Biochemist: The target is a Roadblock/LAMTOR2 domain-containing protein from Thermocladium: MQGSFSGSIKNYIDELMNNVSDIELVGLATSNGFPIAIQGRGSMDNINSKMVSAFIASIISDVNKNLKAANMGGDVESLTILTSNSQILLRRKGDLIIIIKAAVDADTNLLLYLINQDPF

The starting design is a 69-residue minibinder: MRRWKRLPKEKIRDPEELLKLEPDDILVSDDGDIFYFYYVIDDDGRRWVVILVYDVDTGRYSVAPVKFD

Co-folded model of the target and the binder:
């Protein structure tokens, strides 16, 4: 059903995965680490969704704690991590976290534009 | 057409109050957790998508409110 949350989430993930070949994983999770829906391909095809979601929630929480301790401002809204072989983009909208993992040479500006589109 | 359920601000994070409402959608993840979705308008007129999560492993509820623009 096109107006349902399940349909909207599926369409959001499918559009990204089908239209951007450099994307390896797209996911939605709650800020306390519950995966709503996570889809991966290639090396990410059989990823453990609960481990990914918990890891991402922990990263955001740790960055927030360190920013507070250093008096460097408020809560993380967006985080881009460049590893030796990938880009990992995180965006928080309230207690929702959006996750994109892509090839290291993917177009970062495109990924930033895409992750800022709301799933609902 | 979306029907926004009225819920005071202080009840938006309360699982017991959310469970009294009919959810707008339910999603069961591959892990067996249950996600209840609600379109909510608070007493300041702000609109939310509220996600109530049932953790199948612990039997506990948690709430993730997301502002709707």
């Amino acid at each position: 059903m096109q107006g349902s949350f399940s349909g909207s989430i599926k369409n959001y993930i499918d559009e990204l995965m089908n239209n951007v070949s450099d994307i390896e994983l797209v996911g939605l999770a709650t800020s306390n680490g519950f995966p709503i829906a996570i889809q991966g391909r290639g090396s990410m095809d059989n990823i453990n969704s609960k481990m990914v979601s918990a890891f991402i929630a922990s990263i955001i929480s740790d960055v927030n704690k360190n920013l507070k301790a250093a008096n460097m401002g408020g809560d993380v809204e967006s985080l881009t991590i460049l590893t030796s072989n990938s880009q990992i983009l995180l965006r928080r909208k309230g207690d929702l976290i959006i996750i994109i993992k892509a090839a290291v040479d993917a177009d970062t500006n495109l990924l930033l534009y895409l992750i800022n589109q709301d799933p609902f | 057409m979306r029907r926004w359920k009225r819920l005071p601000k202080e009840k938006i994070r309360d699982p017991e109050e959310l469970l009294k409402l009919e959810p707008d959608d339910i999603l069961v993840s591959d892990d067996g957790d249950i996600f209840y979705f609600y379109y909510v308008i608070d007493d300041d007129g702000r609109r939310w998508v509220v996600i109530l999560v049932y953790d199948v492993d612990t039997g506990r509820y948690s709430v993730a409110p997301v502002k709707f623009d």

How does it sit?

Structural biologist: Its four strands face the target. Binder F37, Y39 and V49 gather around target F5, while F35, V53 and D55 meet target F34. Binder D25 hydrogen-bonds to the start of a target helix, and the fourth strand runs alongside target D95. All structures and binding outcomes here are computed predictions, not measurements.

Biochemist: My claim is that F to A at position 35, V to I at 53 and V to A at 66 make a better binder. Agree?

Structural biologist: I disagree; predicted binding is far worse, with no reliable placement on the target. Binder F35 and V53 covered target F34, and V66 met target K93 and L96. Shrinking F35 and V66 probably removes hydrophobic support, though no replacement is tested alone.

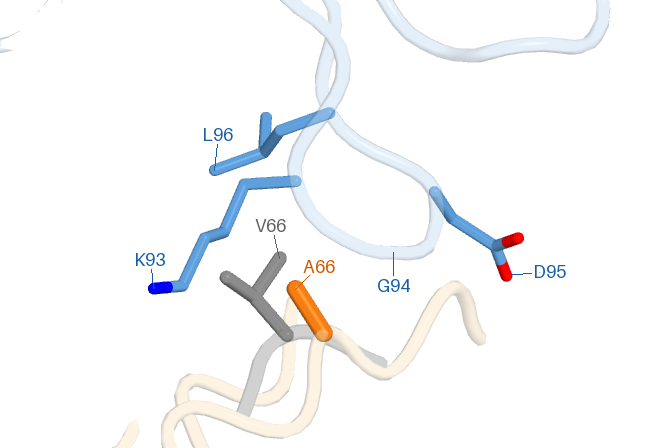
V to A at position 66 near target K93, D95 and L96, with the old side chain gray, the new orange and target residues blue. The close-ups each come from a single predicted structure, whose polar contacts are dashed; a bond that most other predictions lack is treated as absent in the text.

Biochemist: Would K to R at position 5 hurt the binder's grip?

Structural biologist: Yes, it is predicted to weaken binding. Neither side chain makes lasting contact with the target, so the contacts don't explain it.

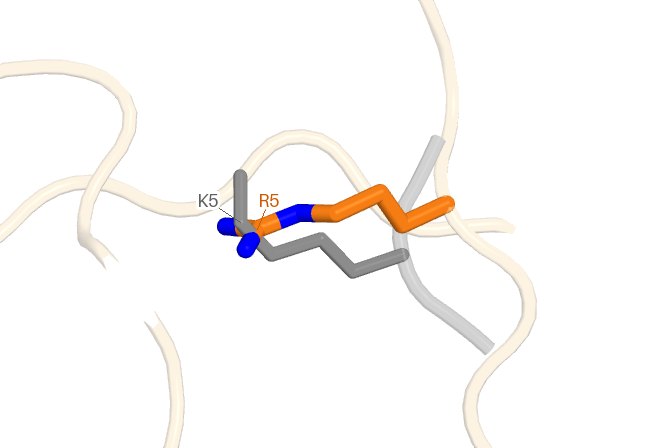
K to R at position 5, with no target residue close enough to draw.

Biochemist: Would you expect D to E at position 31, Y to A at 39 and A to F at 64 to help?

Structural biologist: Yes, the predicted gain is large. Binder F64 keeps alanine's contacts with target T30 and D95 and adds N32 and F34, plausibly filling spare room. The longer E31 reaches target P35 as well as K50. Binder A39 still touches target F5, now joined by R2 and D24, though binder S62 loses its hydrogen bond to target N32. The replacements share the credit, and this becomes the parent sequence, the best so far.

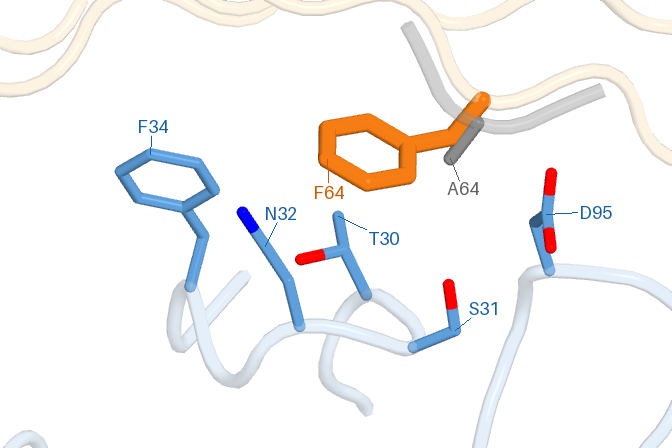
A to F at position 64, beside target T30, N32, F34 and D95.

Biochemist: I'm curious whether P to I at position 65 holds the target more firmly.

Structural biologist: Yes, more firmly in the prediction, and it carries forward. In the parent sequence, proline only grazes target D95, whereas I65 hydrogen-bonds to it through the backbone. Proline lacks an amide hydrogen, so supplying one probably improves strand pairing. Binder I51 also gains contact with target L96.

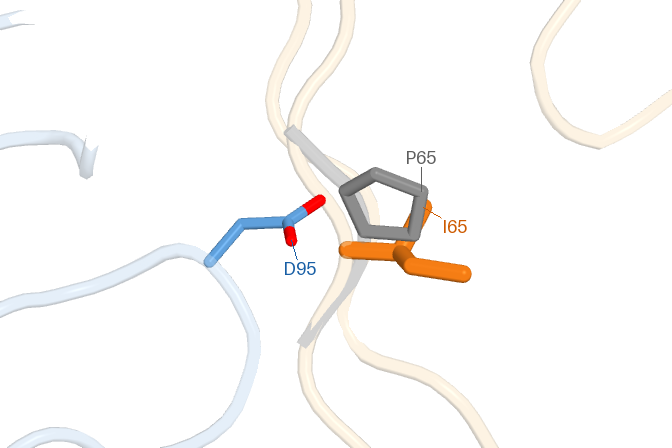
P to I at position 65, beside target D95.

Biochemist: Suppose I say that I to Q at position 12, L to Y at 27 and D to N at 33 beat the parent sequence.

Structural biologist: I agree; predicted binding improves, and all three are kept. Binder Y27 retains leucine's contact with target S6, reaches I36 and hydrogen-bonds to its backbone, which leucine's side chain cannot do. Binder positions 12 and 33 make little or no contact before or after, but their contribution can't be excluded.

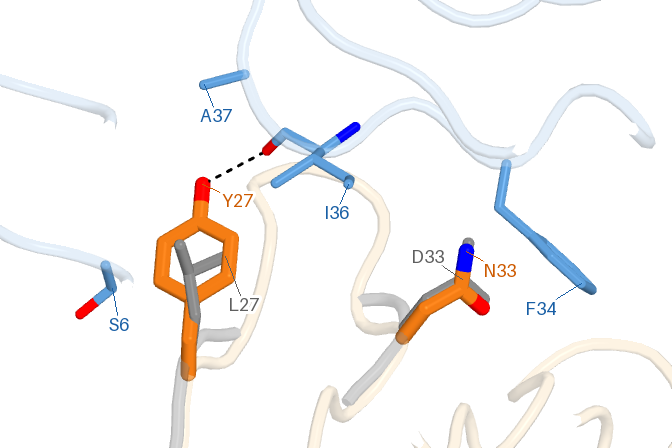
L to Y at position 27 and D to N at 33, near target S6, F34 and I36.

Biochemist: Would S to T at position 29, F to Y at 64 and F to E at 68 loosen the grip?

Structural biologist: Yes, binding is expected to weaken. Binder Y64 gains a hydrogen bond to target N32 but loses F34. Binder T29 gives up faint contact with target P35 and I36, E68 leaves target F120, and Y27 loses target I36. The new hydrogen bond apparently cannot offset these losses.

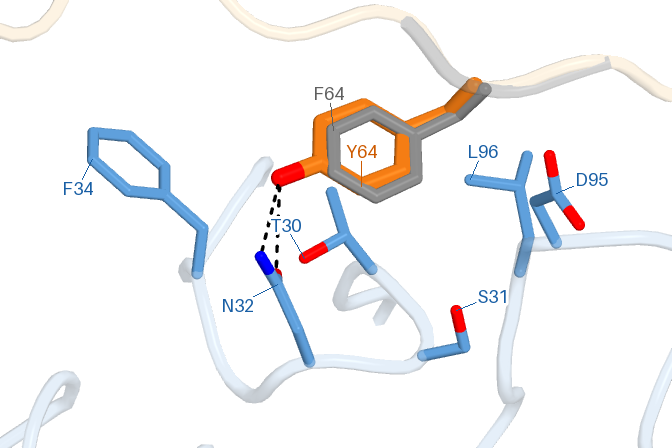
F to Y at position 64, near target T30, N32, F34 and D95.

Biochemist: Should D to N at position 25 help engagement?

Structural biologist: No, it should hinder it greatly, by the prediction. Binder D25 hydrogen-bonds to the backbone of target F5 and S6 and to the S6 side chain. N25 trades these for a bond to target S4. A carboxylate suits the exposed amide groups at a helix's start, and the similarly sized but neutral asparagine seems a poor substitute.

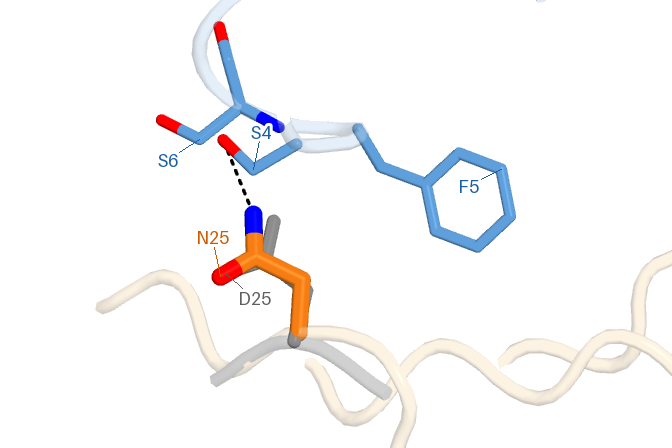
D to N at position 25, beside target S4, F5 and S6.

Biochemist: Is the target held more firmly with R to Y at position 2, K to P at 67 and F to K at 68?

Structural biologist: No, about as firmly in the model, so the parent sequence stays. Binder Y2 still touches target F5 but loses arginine's hydrogen bond to target G3. Binder P67 and K68 gain hydrogen bonds to target K93 and F120 respectively, so gains and losses may cancel.

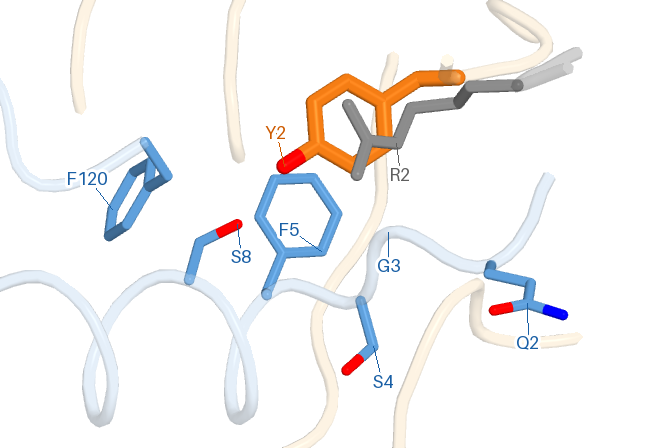
R to Y at position 2, near target G3, S4 and F5.

Biochemist: I propose that D to E at position 25, V to I at 49 and I to L at 51 make a better binder.

Structural biologist: I disagree; the prediction is far worse. Binder E25 keeps the charge but loses aspartate's hydrogen bonds, suggesting that length matters too. Binder I49 still meets target F5 and F120, while L51 loses target L96 and may share the blame.

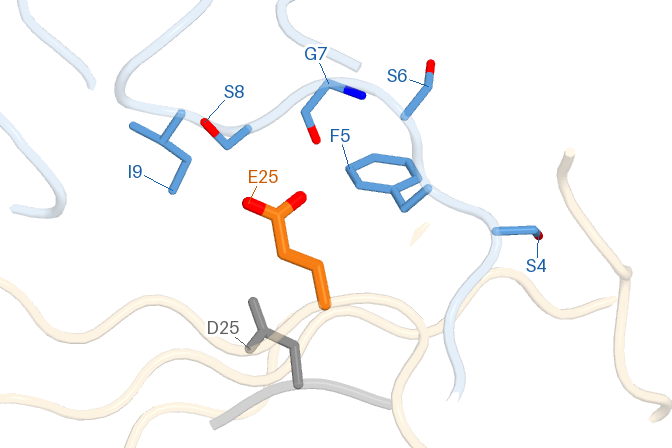
D to E at position 25, near target S4, F5 and S6.

Biochemist: Would K to S at position 67 hurt?

Structural biologist: No, predicted binding holds steady. Either residue only brushes target K93, so there seems little to lose.

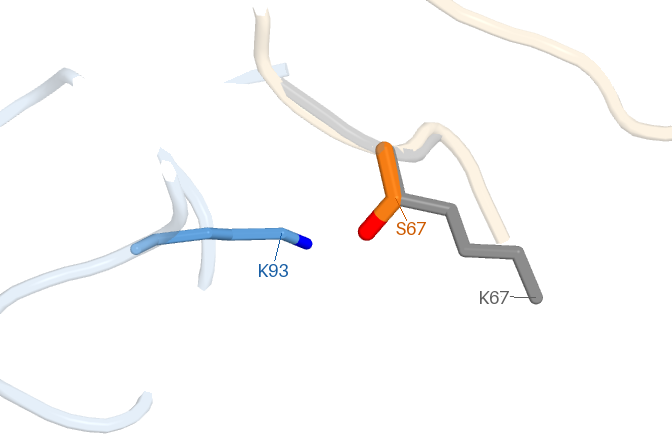
K to S at position 67, beside target K93.

Biochemist: Would you expect help from A to L at position 39, F to I at 68 and D to K at 69?

Structural biologist: No, they are predicted to hinder engagement. Binder K69 removes a like-charge pairing with target D118 but finds no stable partner, and I68 still meets target F120. Binder L39 stays against target F5 while D24 loses it, so the extra bulk may crowd that spot.

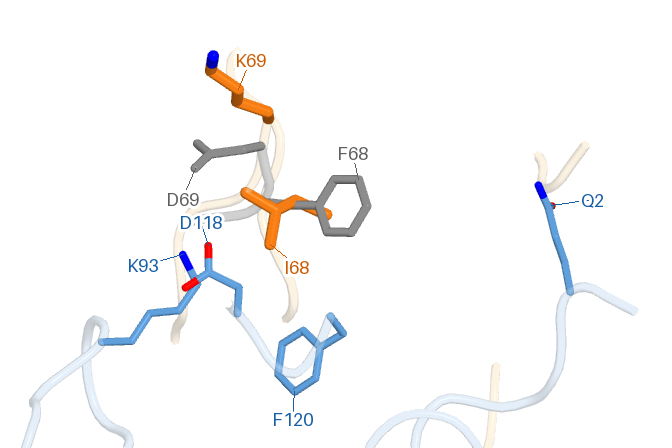
F to I at position 68 and D to K at 69, near target D118 and F120.

Biochemist: I wonder whether D to W at position 25, F to L at 37 and I to Y at 51 give a firmer hold.

Structural biologist: No, the computed hold is far weaker, and the binder's position becomes uncertain. Tryptophan cannot reproduce aspartate's hydrogen bonding. Binder F37 lay against target F5 and I9, and I51 against target L96, so resizing them may compound the damage.

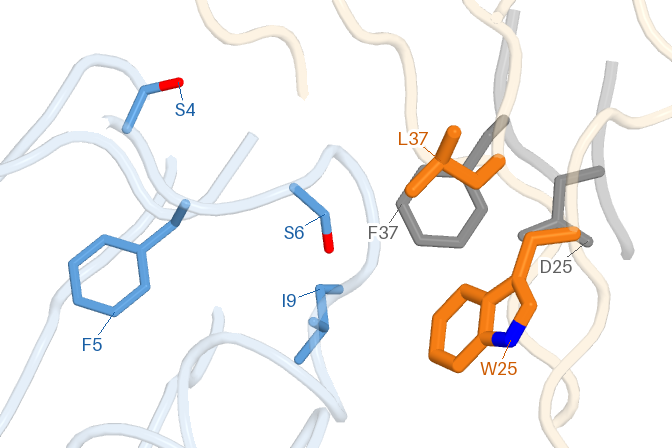
D to W at position 25 and F to L at 37, near target F5, S6 and I9.

Biochemist: The variant with F to Y at position 68 binds better. Agree or disagree?

Structural biologist: Disagree; it is predicted to be about equal. Both rings rest on target F120, and the hydroxyl finds no partner.

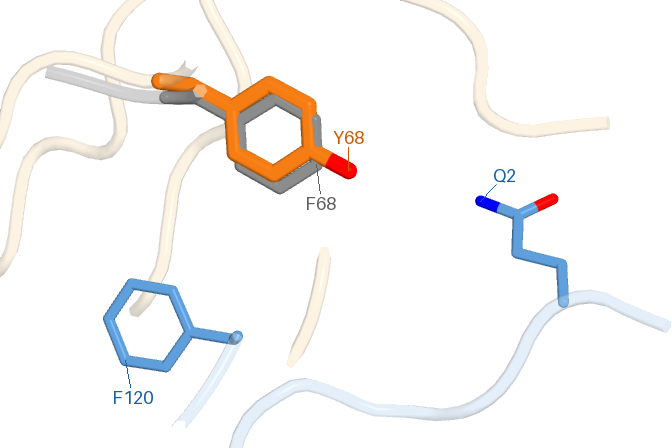
F to Y at position 68, near target Q2 and F120.

Biochemist: Would D to Y at position 57 weaken the grip?

Structural biologist: No, modelled binding holds steady, although the salt bridge to target K50 disappears with nothing in its place. That pairing may be worth little, as is common for exposed salt bridges.

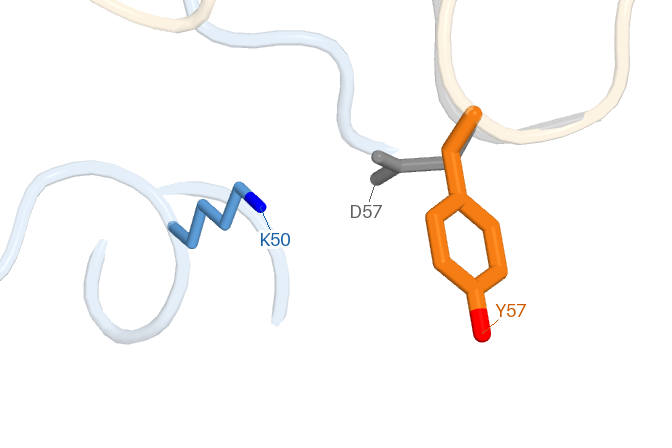
D to Y at position 57, near target K50.

Biochemist: Should Y to L at position 27, F to A at 64 and F to D at 68 help?

Structural biologist: No, predicted engagement is about the same. Binder L27 loses the hydrogen bond to target I36, A64 touches only target T30, and D68 leaves target F120. Binder S62 regains its bond to target N32, perhaps compensating. This cautions against crediting the earlier gains to Y27 or F64 alone.

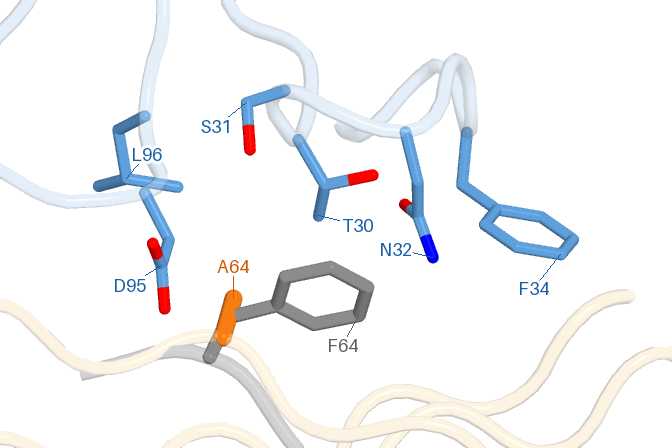
F to A at position 64, near target T30, N32, F34 and D95.

Biochemist: Does D to F at position 57 leave the target more firmly bound?

Structural biologist: No, just as firmly in the prediction. Phenylalanine merely skims target K50, and binder E31 loses contact with it too, again suggesting that the salt bridge is dispensable.

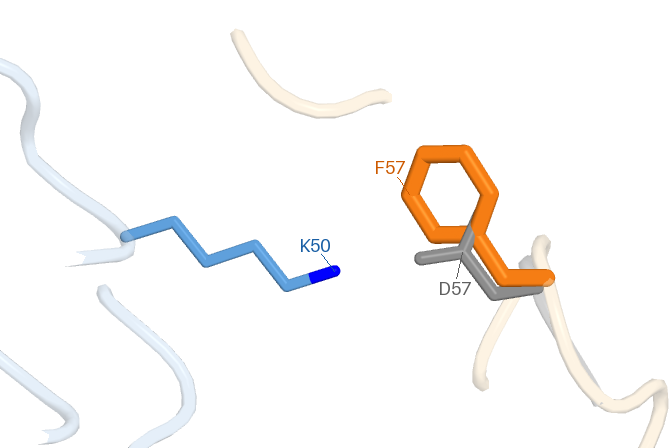
D to F at position 57, near target K50.

Biochemist: I claim that F to D at position 68, alone, improves on the parent sequence.

Structural biologist: I disagree; they are about equal in predicted binding. Contact with target F120 goes, as does binder R2's hydrogen bond to target G3. Neither appears essential, so position 68 probably wasn't behind the earlier declines.

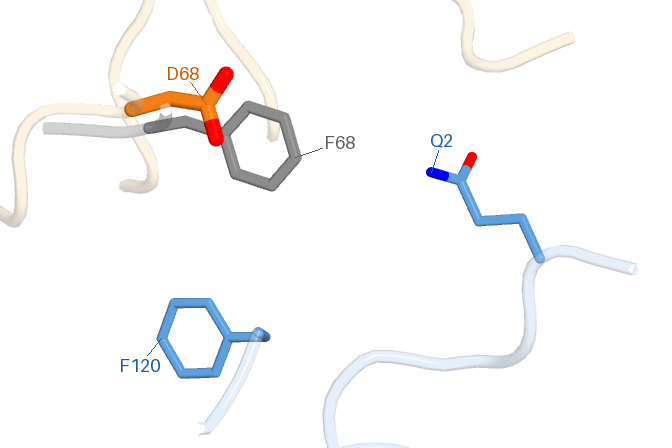
F to D at position 68, near target Q2 and F120.

Biochemist: Would R to I at position 2, R to H at 13 and D to N at 25 hurt?

Structural biologist: Yes, the predicted loss is large. Binder I2 cannot bond to target G3, H13 loses the salt bridge to target D95, and N25 touches target F5 and S6 without hydrogen bonds. Asparagine alone caused a large drop, so it could account for this one.

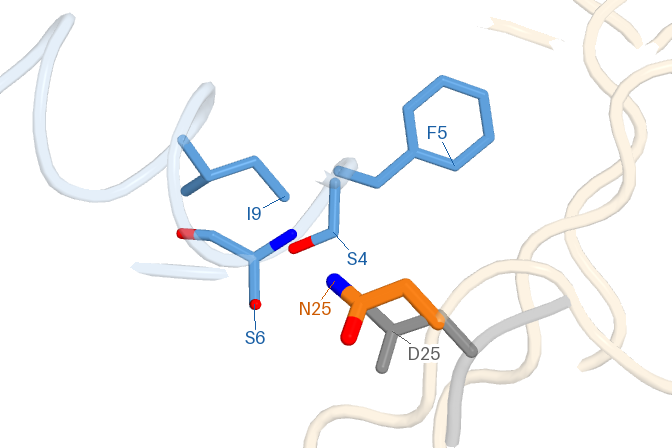
D to N at position 25, near target S4, F5 and S6.

Biochemist: Which design is best overall?

Structural biologist: The parent sequence, carrying Q12, Y27, E31, N33, A39, F64 and I65, has a confidently modelled interface and is predicted to bind far better than the start: MRRWKRLPKEKQRDPEELLKLEPDDIYVSDEGNIFYFYAVIDDDGRRWVVILVYDVDTGRYSVFIVKFD

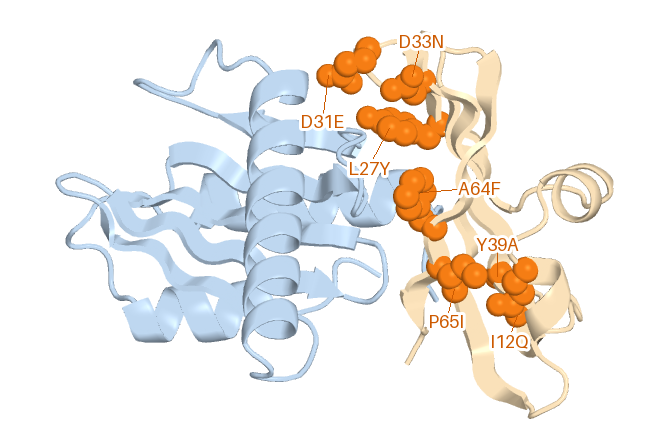
The final complex, with the target pale blue, the binder pale orange and side chains that differ from the start as orange spheres.

Biochemist: What does this target want from a binder?

Structural biologist: The predictions most clearly favor aspartate at binder position 25, capping the helix at target F5 and S6, and a residue at 65 whose backbone can donate a hydrogen bond to target D95, as isoleucine's does.

Evidence from combined replacements also favors keeping the hydrophobic surface: binder F35 against target I36, F37 and V49 around target F5, V53 on target F34, and I51 and V66 on target L96. Binder Y27, E31, a small residue at 39 and F64 accompany predicted gains, though none is shown to be essential. Positions 57, 67 and 68 tolerate quite different side chains. Avoid replacing D25, even conservatively, restoring proline at 65, or trimming F35 and V66 together.